# Fitting a nanobody to a Holliday junction resolvase

The target is a Holliday junction resolvase from Lacticaseibacillus, possibly just one domain of it: MTQYAQRAFTGEPLEGPIDFRLKIYRPIQKAGSKALKAKKVSGEILPTVKPDLDNVYKAVSDALTGIVYVDDNQVTDLLVIKRYSDNPRVEVEIKGLE

The starting binder is a nanobody, numbered sequentially along its chain: QVQLQESGGGLVQAGGSLRLSCAASGNISPNQTFGWYRQAPGKEREFVAAIVLQELTLYADSVKGRFTISRDNAKNTVYLQMNSLKPEDTAVYYCASKGRKYWGQGTQVTVSS

Modelled complex:
Amino acid sequence: MTQYAQRAFTGEPLEGPIDFRLKIYRPIQKAGSKALKAKKVSGEILPTVKPDLDNVYKAVSDALTGIVYVDDNQVTDLLVIKRYSDNPRVEVEIKGLE
Amino acid sequence: QVQLQESGGGLVQAGGSLRLSCAASGNISPNQTFGWYRQAPGKEREFVAAIVLQELTLYADSVKGRFTISRDNAKNTVYLQMNSLKPEDTAVYYCASKGRKYWGQGTQVTVSS
Repeated sequence: MTQYAQRAFTGEPLEGPIDFRLKIYRPIQKAGSKALKAKKVSGEILPTVKPDLDNVYKAVSDALTGIVYVDDNQVTDLLVIKRYSDNPRVEVEIKGLE
Repeated sequence: QVQLQESGGGLVQAGGSLRLSCAASGNISPNQTFGWYRQAPGKEREFVAAIVLQELTLYADSVKGRFTISRDNAKNTVYLQMNSLKPEDTAVYYCASKGRKYWGQGTQVTVSS
């Protein structure tokens, strides 16, 4: 979710420490039993497949540097997670901590 | 080195659609991040959409549900499908790669009411 990116659309990147949260929702594979797919939906089974979390974080943070915040060294709090979902997507939430 | 060229801008009525194209050439890798950014007169450049690792997409909240970024690796081209356009979408739209290291020249989109 790019909530802070929209608030910063008035042109000034955030300066100061930020909390960066990245959630990666992977598609549930078509193969497998209904029981297996239900466990993926519920989060009982977690994705251990590509992409690697650090690669996604680097790509996303690079795309937002100089727009939402000045430098990625401002990130003092970082959460990056990967989950299965019926609604595959990437969510980003960036929040100023001051 | 990466070269980027945008096309597909123009004048459109509110509620209409446009598809922007960004042709990429040079040292293009499958894992490069491509993004669309826009700048209205007198405003700072803002993030619109990105495609990460060929398949993962990210959108600014202001365009979610209306805009779709996609990539055709065979053509080395990134697209921005813009639907339900509003006058507030009027801007020069820029394509960028590698986290904004390389930029295109921009293409004007004007949405009339």

The site combines a target helix carrying Val56, Ala59, Ala63 and Leu64, a loop with Thr65 and Ile67, and strands bearing Arg26, Val90 and Val92. The nanobody's CDR2 lies against the helix and strands, while framework residues and CDR3 meet the helix end and loop.

All structures and binding outcomes here come from computation, not from experiment. Each variant is made from, and compared with, the best design so far, called the template.

## 1. Position 58

Problem: What happens on changing the binder's CDR2 leucine 58 to methionine?

Solution: The calculation is indifferent, and the template stays. Leu58 rests against the target's Thr2, Leu64 and Val92, whereas methionine touches Val60 and Leu64. One hydrophobic arrangement seems about as useful as the other.

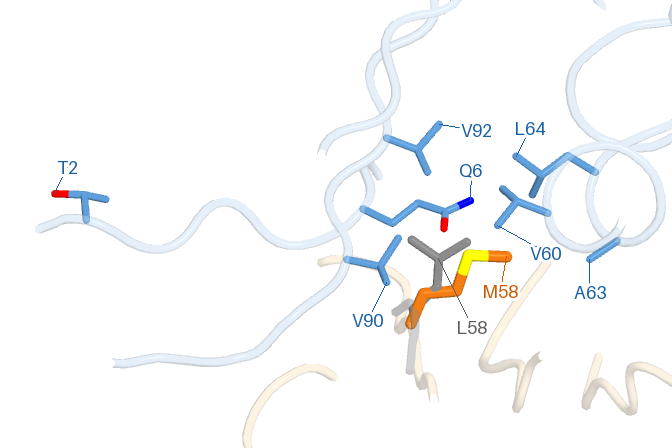
Leucine 58 (old side chain, gray) to methionine (new, orange), with target residues in blue, including Val60, Leu64 and Val92. Throughout, dashed lines are the polar contacts of just the one model drawn; the discussion ignores those that don't recur across predictions.

## 2. Position 100

Problem: How does changing CDR3 arginine 100 to glutamine affect the design?

Solution: The calculation favors it, making this the template. Arginine hydrogen-bonds to the target backbone at Thr65. Glutamine extends that bonding to Asp62 and Ala63 and lies against Ile67, so a compact amide probably suits the exposed backbone at the helix end.

The pose also shifts. Binder Val52 eases away from target Ala59, while binder Thr57 forms a backbone-to-backbone hydrogen bond with target Val90, which binder Leu58 now touches.

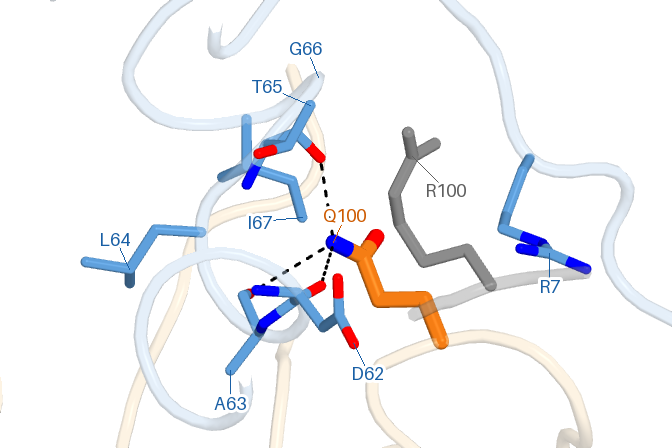
Arginine 100 to glutamine, beside target Asp62, Ala63, Thr65 and Ile67.

## 3. Position 52

Problem: What comes of changing CDR2 valine 52 to tryptophan?

Solution: It is predicted to be highly damaging and is dropped. Valine only grazes the target's Ala59 and Val60, while tryptophan presses on both and reaches Val90. Binder Glu44 loses touch with target Gly11. The added contact does not explain the result, though the large ring may fit awkwardly.

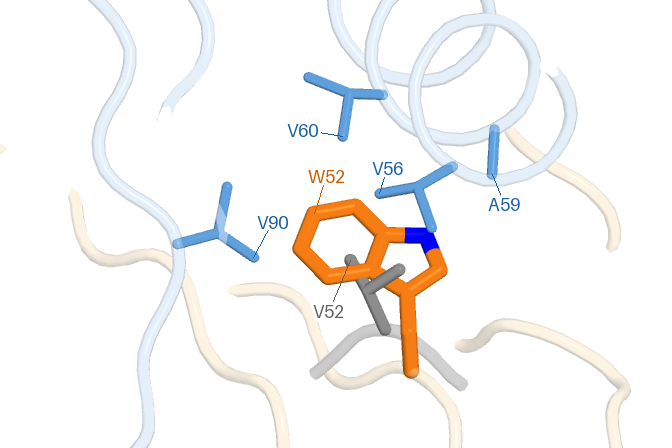
Valine 52 to tryptophan, with target Val56, Ala59, Val60 and Val90.

## 4. Positions 31 and 54

Problem: What if we change CDR1 asparagine 31 to aspartate and CDR2 glutamine 54 to alanine?

Solution: The pair is predicted to be advantageous, and both enter the template. Neither position contacts the target consistently, before or after. Nearby, binder Val52 regains target Ala59 and binder Leu53 meets target Asn55. The effect may be indirect, through loop shape, and neither change can be credited alone.

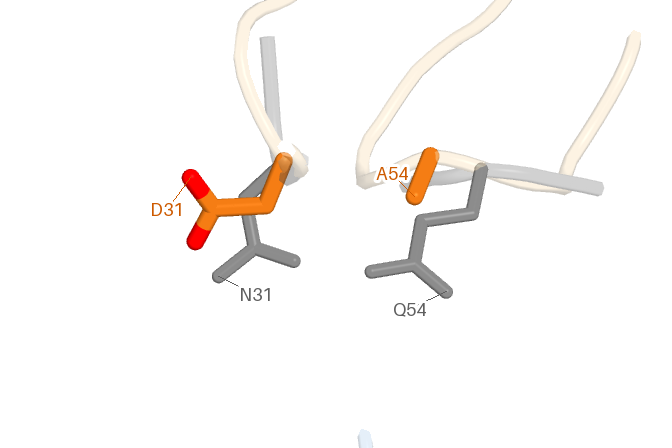
Asparagine 31 to aspartate and glutamine 54 to alanine, with no target residue close enough to draw.

## 5. Positions 33 and 56

Problem: How does the binder fare on changing CDR1 threonine 33 to glutamate and CDR2 leucine 56 to aspartate?

Solution: The calculation strongly disfavors the pair, so neither is kept. Position 33 loses its faint touch on target Ala59. Position 56 trades packing against target Val56 and Val90 for a salt bridge with Arg26. Charge may be a poor substitute for that hydrophobic contact, but either change could be responsible.

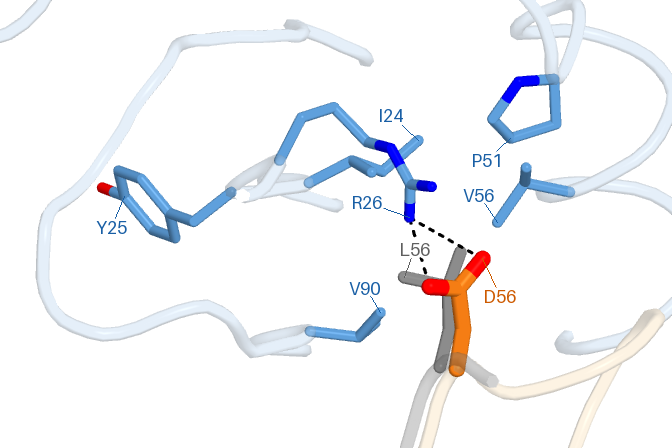
Leucine 56 to aspartate, near target Arg26, Val56 and Val90.

## 6. Position 33

Problem: What about changing only threonine 33 to methionine?

Solution: Severe damage is predicted, and the template stands. Threonine merely brushes the target's Ala59, yet with methionine the nanobody has no reliable modelled placement. There are no new contacts to interpret, but a longer side chain may lack room beside the helix.

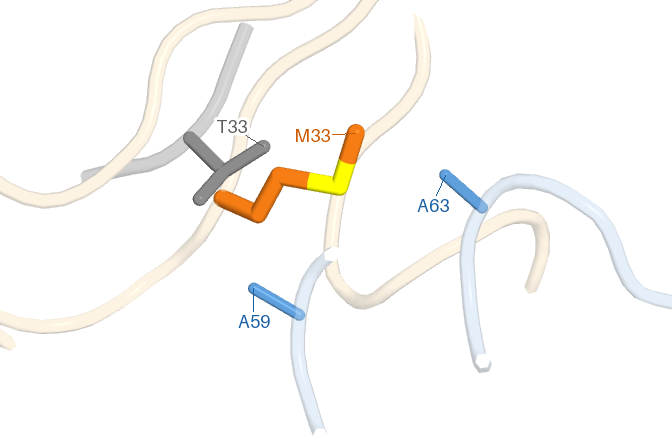
Threonine 33 to methionine, with target Ala59 and Ala63.

## 7. Positions 33 and 57

Problem: What follows from changing threonine 33 to isoleucine and CDR2 threonine 57 to aspartate?

Solution: This variant is heavily disfavored by the calculation and is discarded. Again the placement is uncertain. In the template, Thr33 sits lightly against target Ala59 and Thr57 pairs its backbone with target Val90. Aspartate suits extended backbone less well than threonine and might upset that pairing, though position 33 is equally suspect.

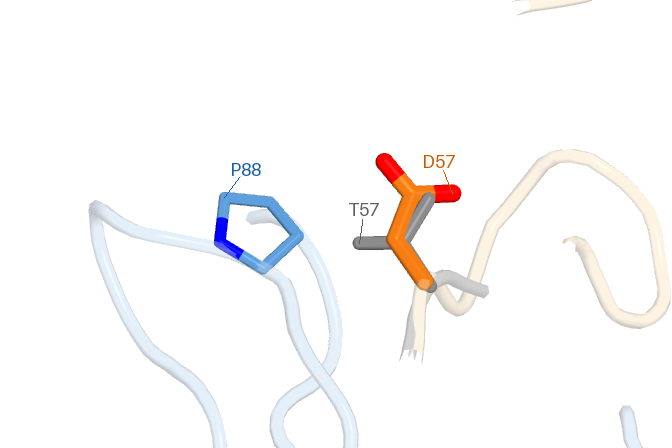
Threonine 57 to aspartate near target Pro88, with the variant laid onto the template's pose.

## 8. Position 52

Problem: What does changing valine 52 to phenylalanine do?

Solution: The calculation favors it, and it joins the template. Valine packs against target Ala59, while phenylalanine covers Ala59, Val60, Ala63 and Val90. Its ring seems to fill the nonpolar space between helix and strand without tryptophan's bulk.

Binder Glu46, Glu55 and Leu56 gain contact with target Thr10, Pro27 and Pro88, respectively. The gain comes even though Glu55 loses its salt bridge to target Arg26 and binder Leu53 leaves target Asn55 and Val56.

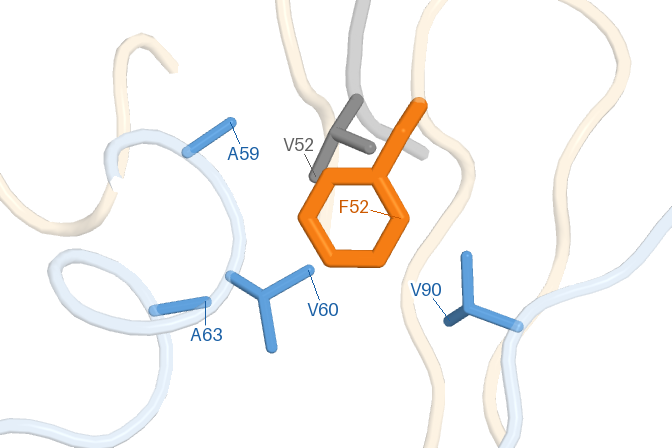
Valine 52 to phenylalanine, with target Ala59, Val60, Ala63 and Val90.

## 9. Positions 57 and 100

Problem: What is the effect of changing threonine 57 to valine and glutamine 100 to isoleucine?

Solution: The pair is predicted to be damaging and is not kept. Val57 only skims target Val90, without the backbone bond. Ile100 touches target Gly66 and Ile67, but its side chain cannot hydrogen-bond to the helix end. Binder Phe52 also loses Val90. The missing hydrogen bonds plausibly matter, though their shares cannot be separated.

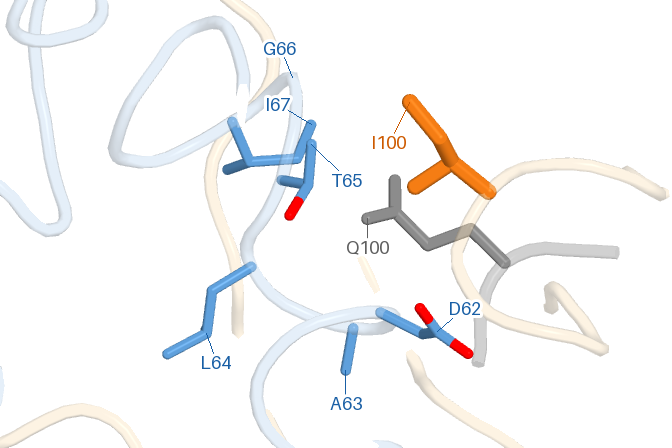
Glutamine 100 to isoleucine, beside target Asp62 through Ile67.

## 10. Position 99

Problem: How does changing CDR3 glycine 99 to leucine turn out?

Solution: It is disfavored by the calculation, so glycine stays. Glycine hardly reaches the target's Asp62 and Ala63, whereas leucine packs against Ala63. That contact does not account for the setback; perhaps the loop needs glycine's flexibility or small size next to Gln100.

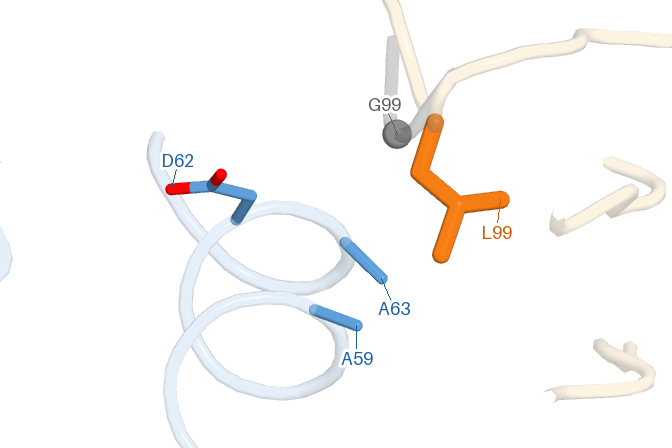
Glycine 99 to leucine, with target Ala59, Asp62 and Ala63.

## 11. Position 59

Problem: What happens on changing the binder's CDR2 tyrosine 59 to phenylalanine?

Solution: The change is predicted to be tolerated, without displacing the template. Both rings just graze the target's Phe9, so the hydroxyl appears to contribute little.

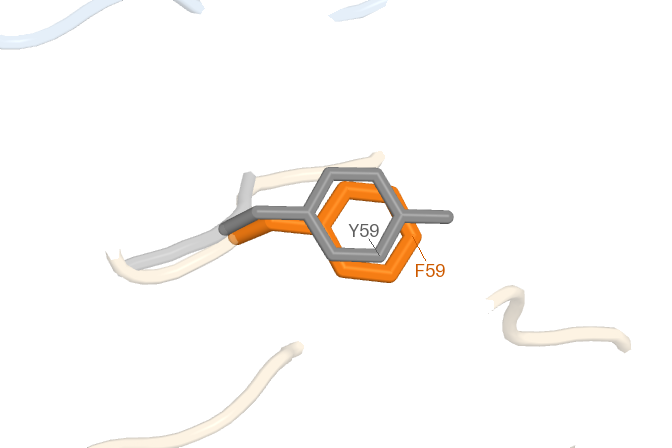
Tyrosine 59 to phenylalanine, with no target residue close enough to draw.

## 12. Positions 29 and 53

Problem: What if we change CDR1 serine 29 to threonine and CDR2 leucine 53 to glutamate?

Solution: The calculation sees little difference, and the template is retained. Position 29 has no lasting target contact either way. Glu53 rests on target Pro51 as leucine does, suggesting a spot exposed enough to accept charge. Binder Ala54 and Leu56 pick up contacts, while binder Glu55 leaves target Pro27.

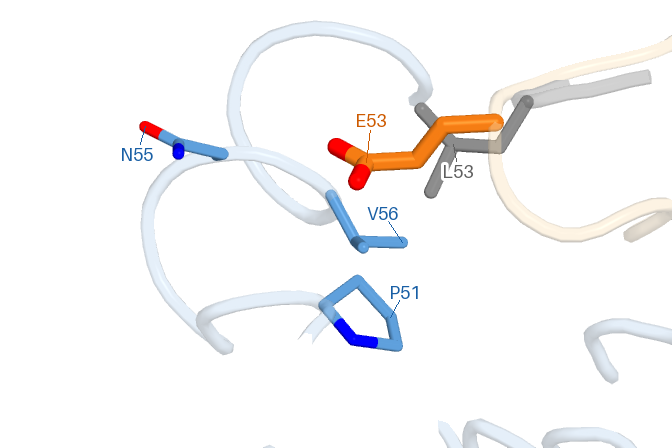
Leucine 53 to glutamate, with target Pro51, Asn55 and Val56.

## 13. Position 52

Problem: What results from changing phenylalanine 52 to tryptophan?

Solution: The calculation strongly disfavors it, and phenylalanine remains. Tryptophan keeps the target's Ala59, Val60 and Val90 but loses Ala63. Binder Leu56 leaves target Pro88, although the Glu55 salt bridge to target Arg26 returns. As in variant 3, the double ring seems too bulky to seat well.

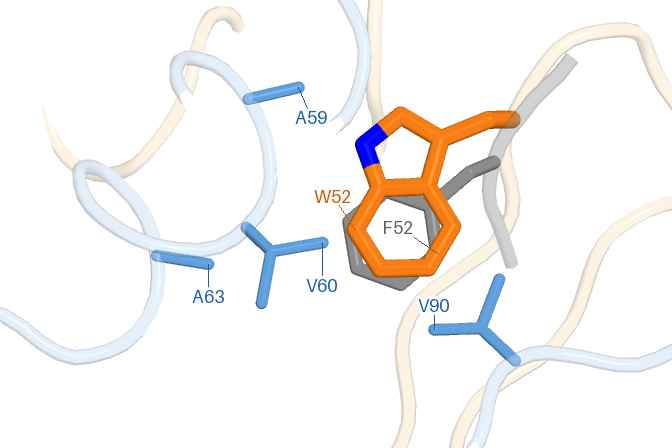
Phenylalanine 52 to tryptophan, with target Ala59, Val60, Ala63 and Val90.

## 14. Position 59

Problem: How does the binder respond to changing tyrosine 59 to valine?

Solution: The predicted effect is neutral, leaving the template as it is. The faint touch on target Phe9 disappears, and binder Asp61 meets target Arg7. Even the ring appears dispensable at this peripheral position.

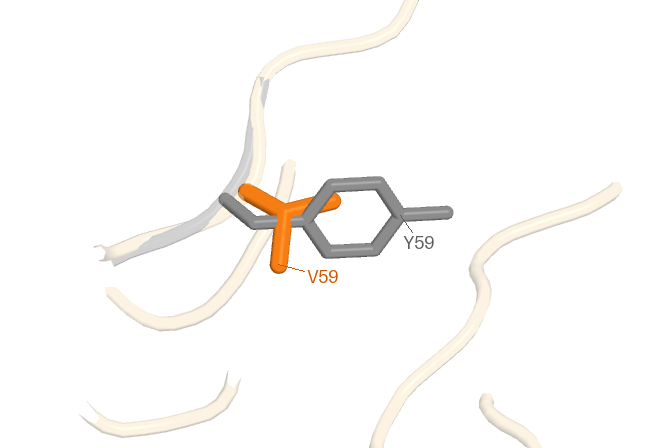
Tyrosine 59 to valine, with no target residue close enough to draw.

## 15. Positions 56 and 100

Problem: What comes of changing the binder's leucine 56 to isoleucine and glutamine 100 to tyrosine?

Solution: Heavy damage is predicted, and both are rejected. Position 56 leaves the target's Pro88, Arg89 and Val90 for Pro51. Tyr100 holds no consistent contact, forfeiting glutamine's hydrogen bonds. The pose shifts, and binder Phe52 loses target Val90. Either isoleucine's different branching or tyrosine's bulk could be the cause.

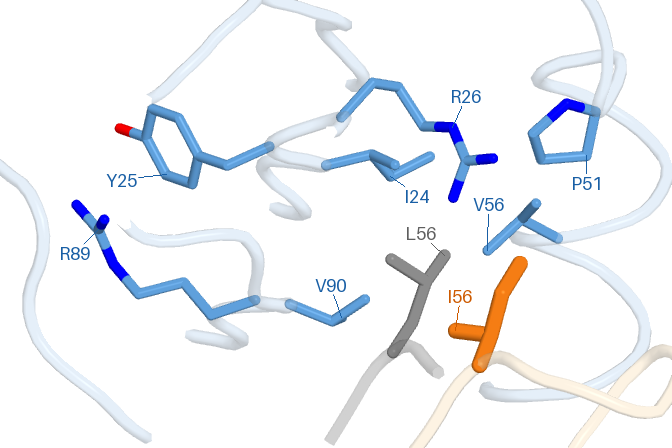
Leucine 56 to isoleucine, with target Pro51, Arg89 and Val90.

## 16. Position 55

Problem: What does changing CDR2 glutamate 55 to aspartate do?

Solution: The calculation disfavors it, so glutamate is retained. Glutamate lies against target Pro27, while aspartate forms a salt bridge with Arg26. Binder Phe52 loses target Val90, and binder Leu56 moves from target Pro88 toward Ile24, Arg26 and Val56. The shorter acid may pull CDR2 out of its preferred packing.

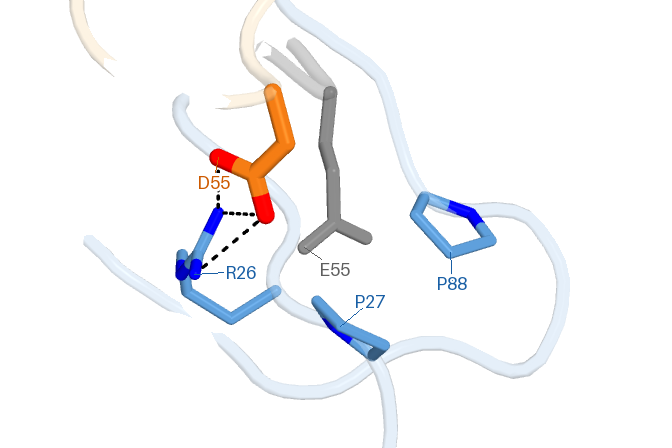
Glutamate 55 to aspartate, with target Arg26, Pro27 and Pro88.

## 17. Position 52

Problem: What is the effect of changing phenylalanine 52 to tyrosine?

Solution: It is predicted to be very damaging, and the template stands. The ring abandons target Val60, Ala63 and Val90, lying instead against Asn55, Val56 and Ala59. The Arg26 salt bridge reappears, but contacts with target Thr10, Pro27 and Pro88 are lost. The hydroxyl probably finds neither room nor a partner in phenylalanine's nonpolar niche.

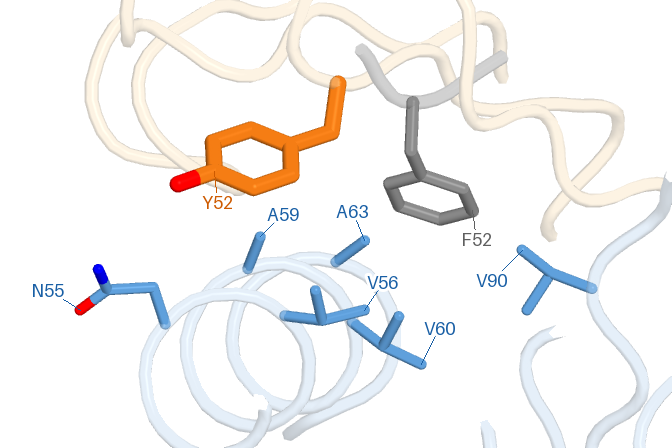
Phenylalanine 52 to tyrosine, with target Asn55, Val56, Ala59, Val60, Ala63 and Val90.

## What this target wants

The best design comes from variant 8: QVQLQESGGGLVQAGGSLRLSCAASGNISPDQTFGWYRQAPGKEREFVAAIFLAELTLYADSVKGRFTISRDNAKNTVYLQMNSLKPEDTAVYYCASKGQKYWGQGTQVTVSS

It carries asparagine 31 to aspartate, valine 52 to phenylalanine, glutamine 54 to alanine and arginine 100 to glutamine. The calculation favors it greatly over the start and models its interface with confidence.

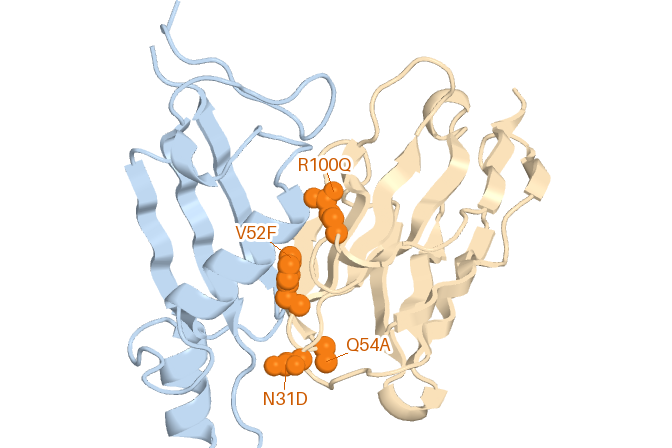
The whole final complex, with the target pale blue, the binder pale orange and side chains that differ from the start as orange spheres.

The predictions favor phenylalanine at binder position 52, spanning the target's helix and Val90, and glutamine at 100, hydrogen-bonding to the backbone at the helix end. Binder Leu56 and Leu58 supply hydrophobic packing along the target's Val90 strand, with Thr57 pairing backbones between them. In the framework, Tyr37 bonds to the backbone of target Ala63, and Phe47 covers target Phe9 and Leu64.

Binder positions 29, 53 and 59 appear forgiving, whereas the small Thr33 and Gly99 seem best left alone. The predictions argue against tryptophan or tyrosine at 52, and against gaining a salt bridge to target Arg26 at the expense of the packing around Val90.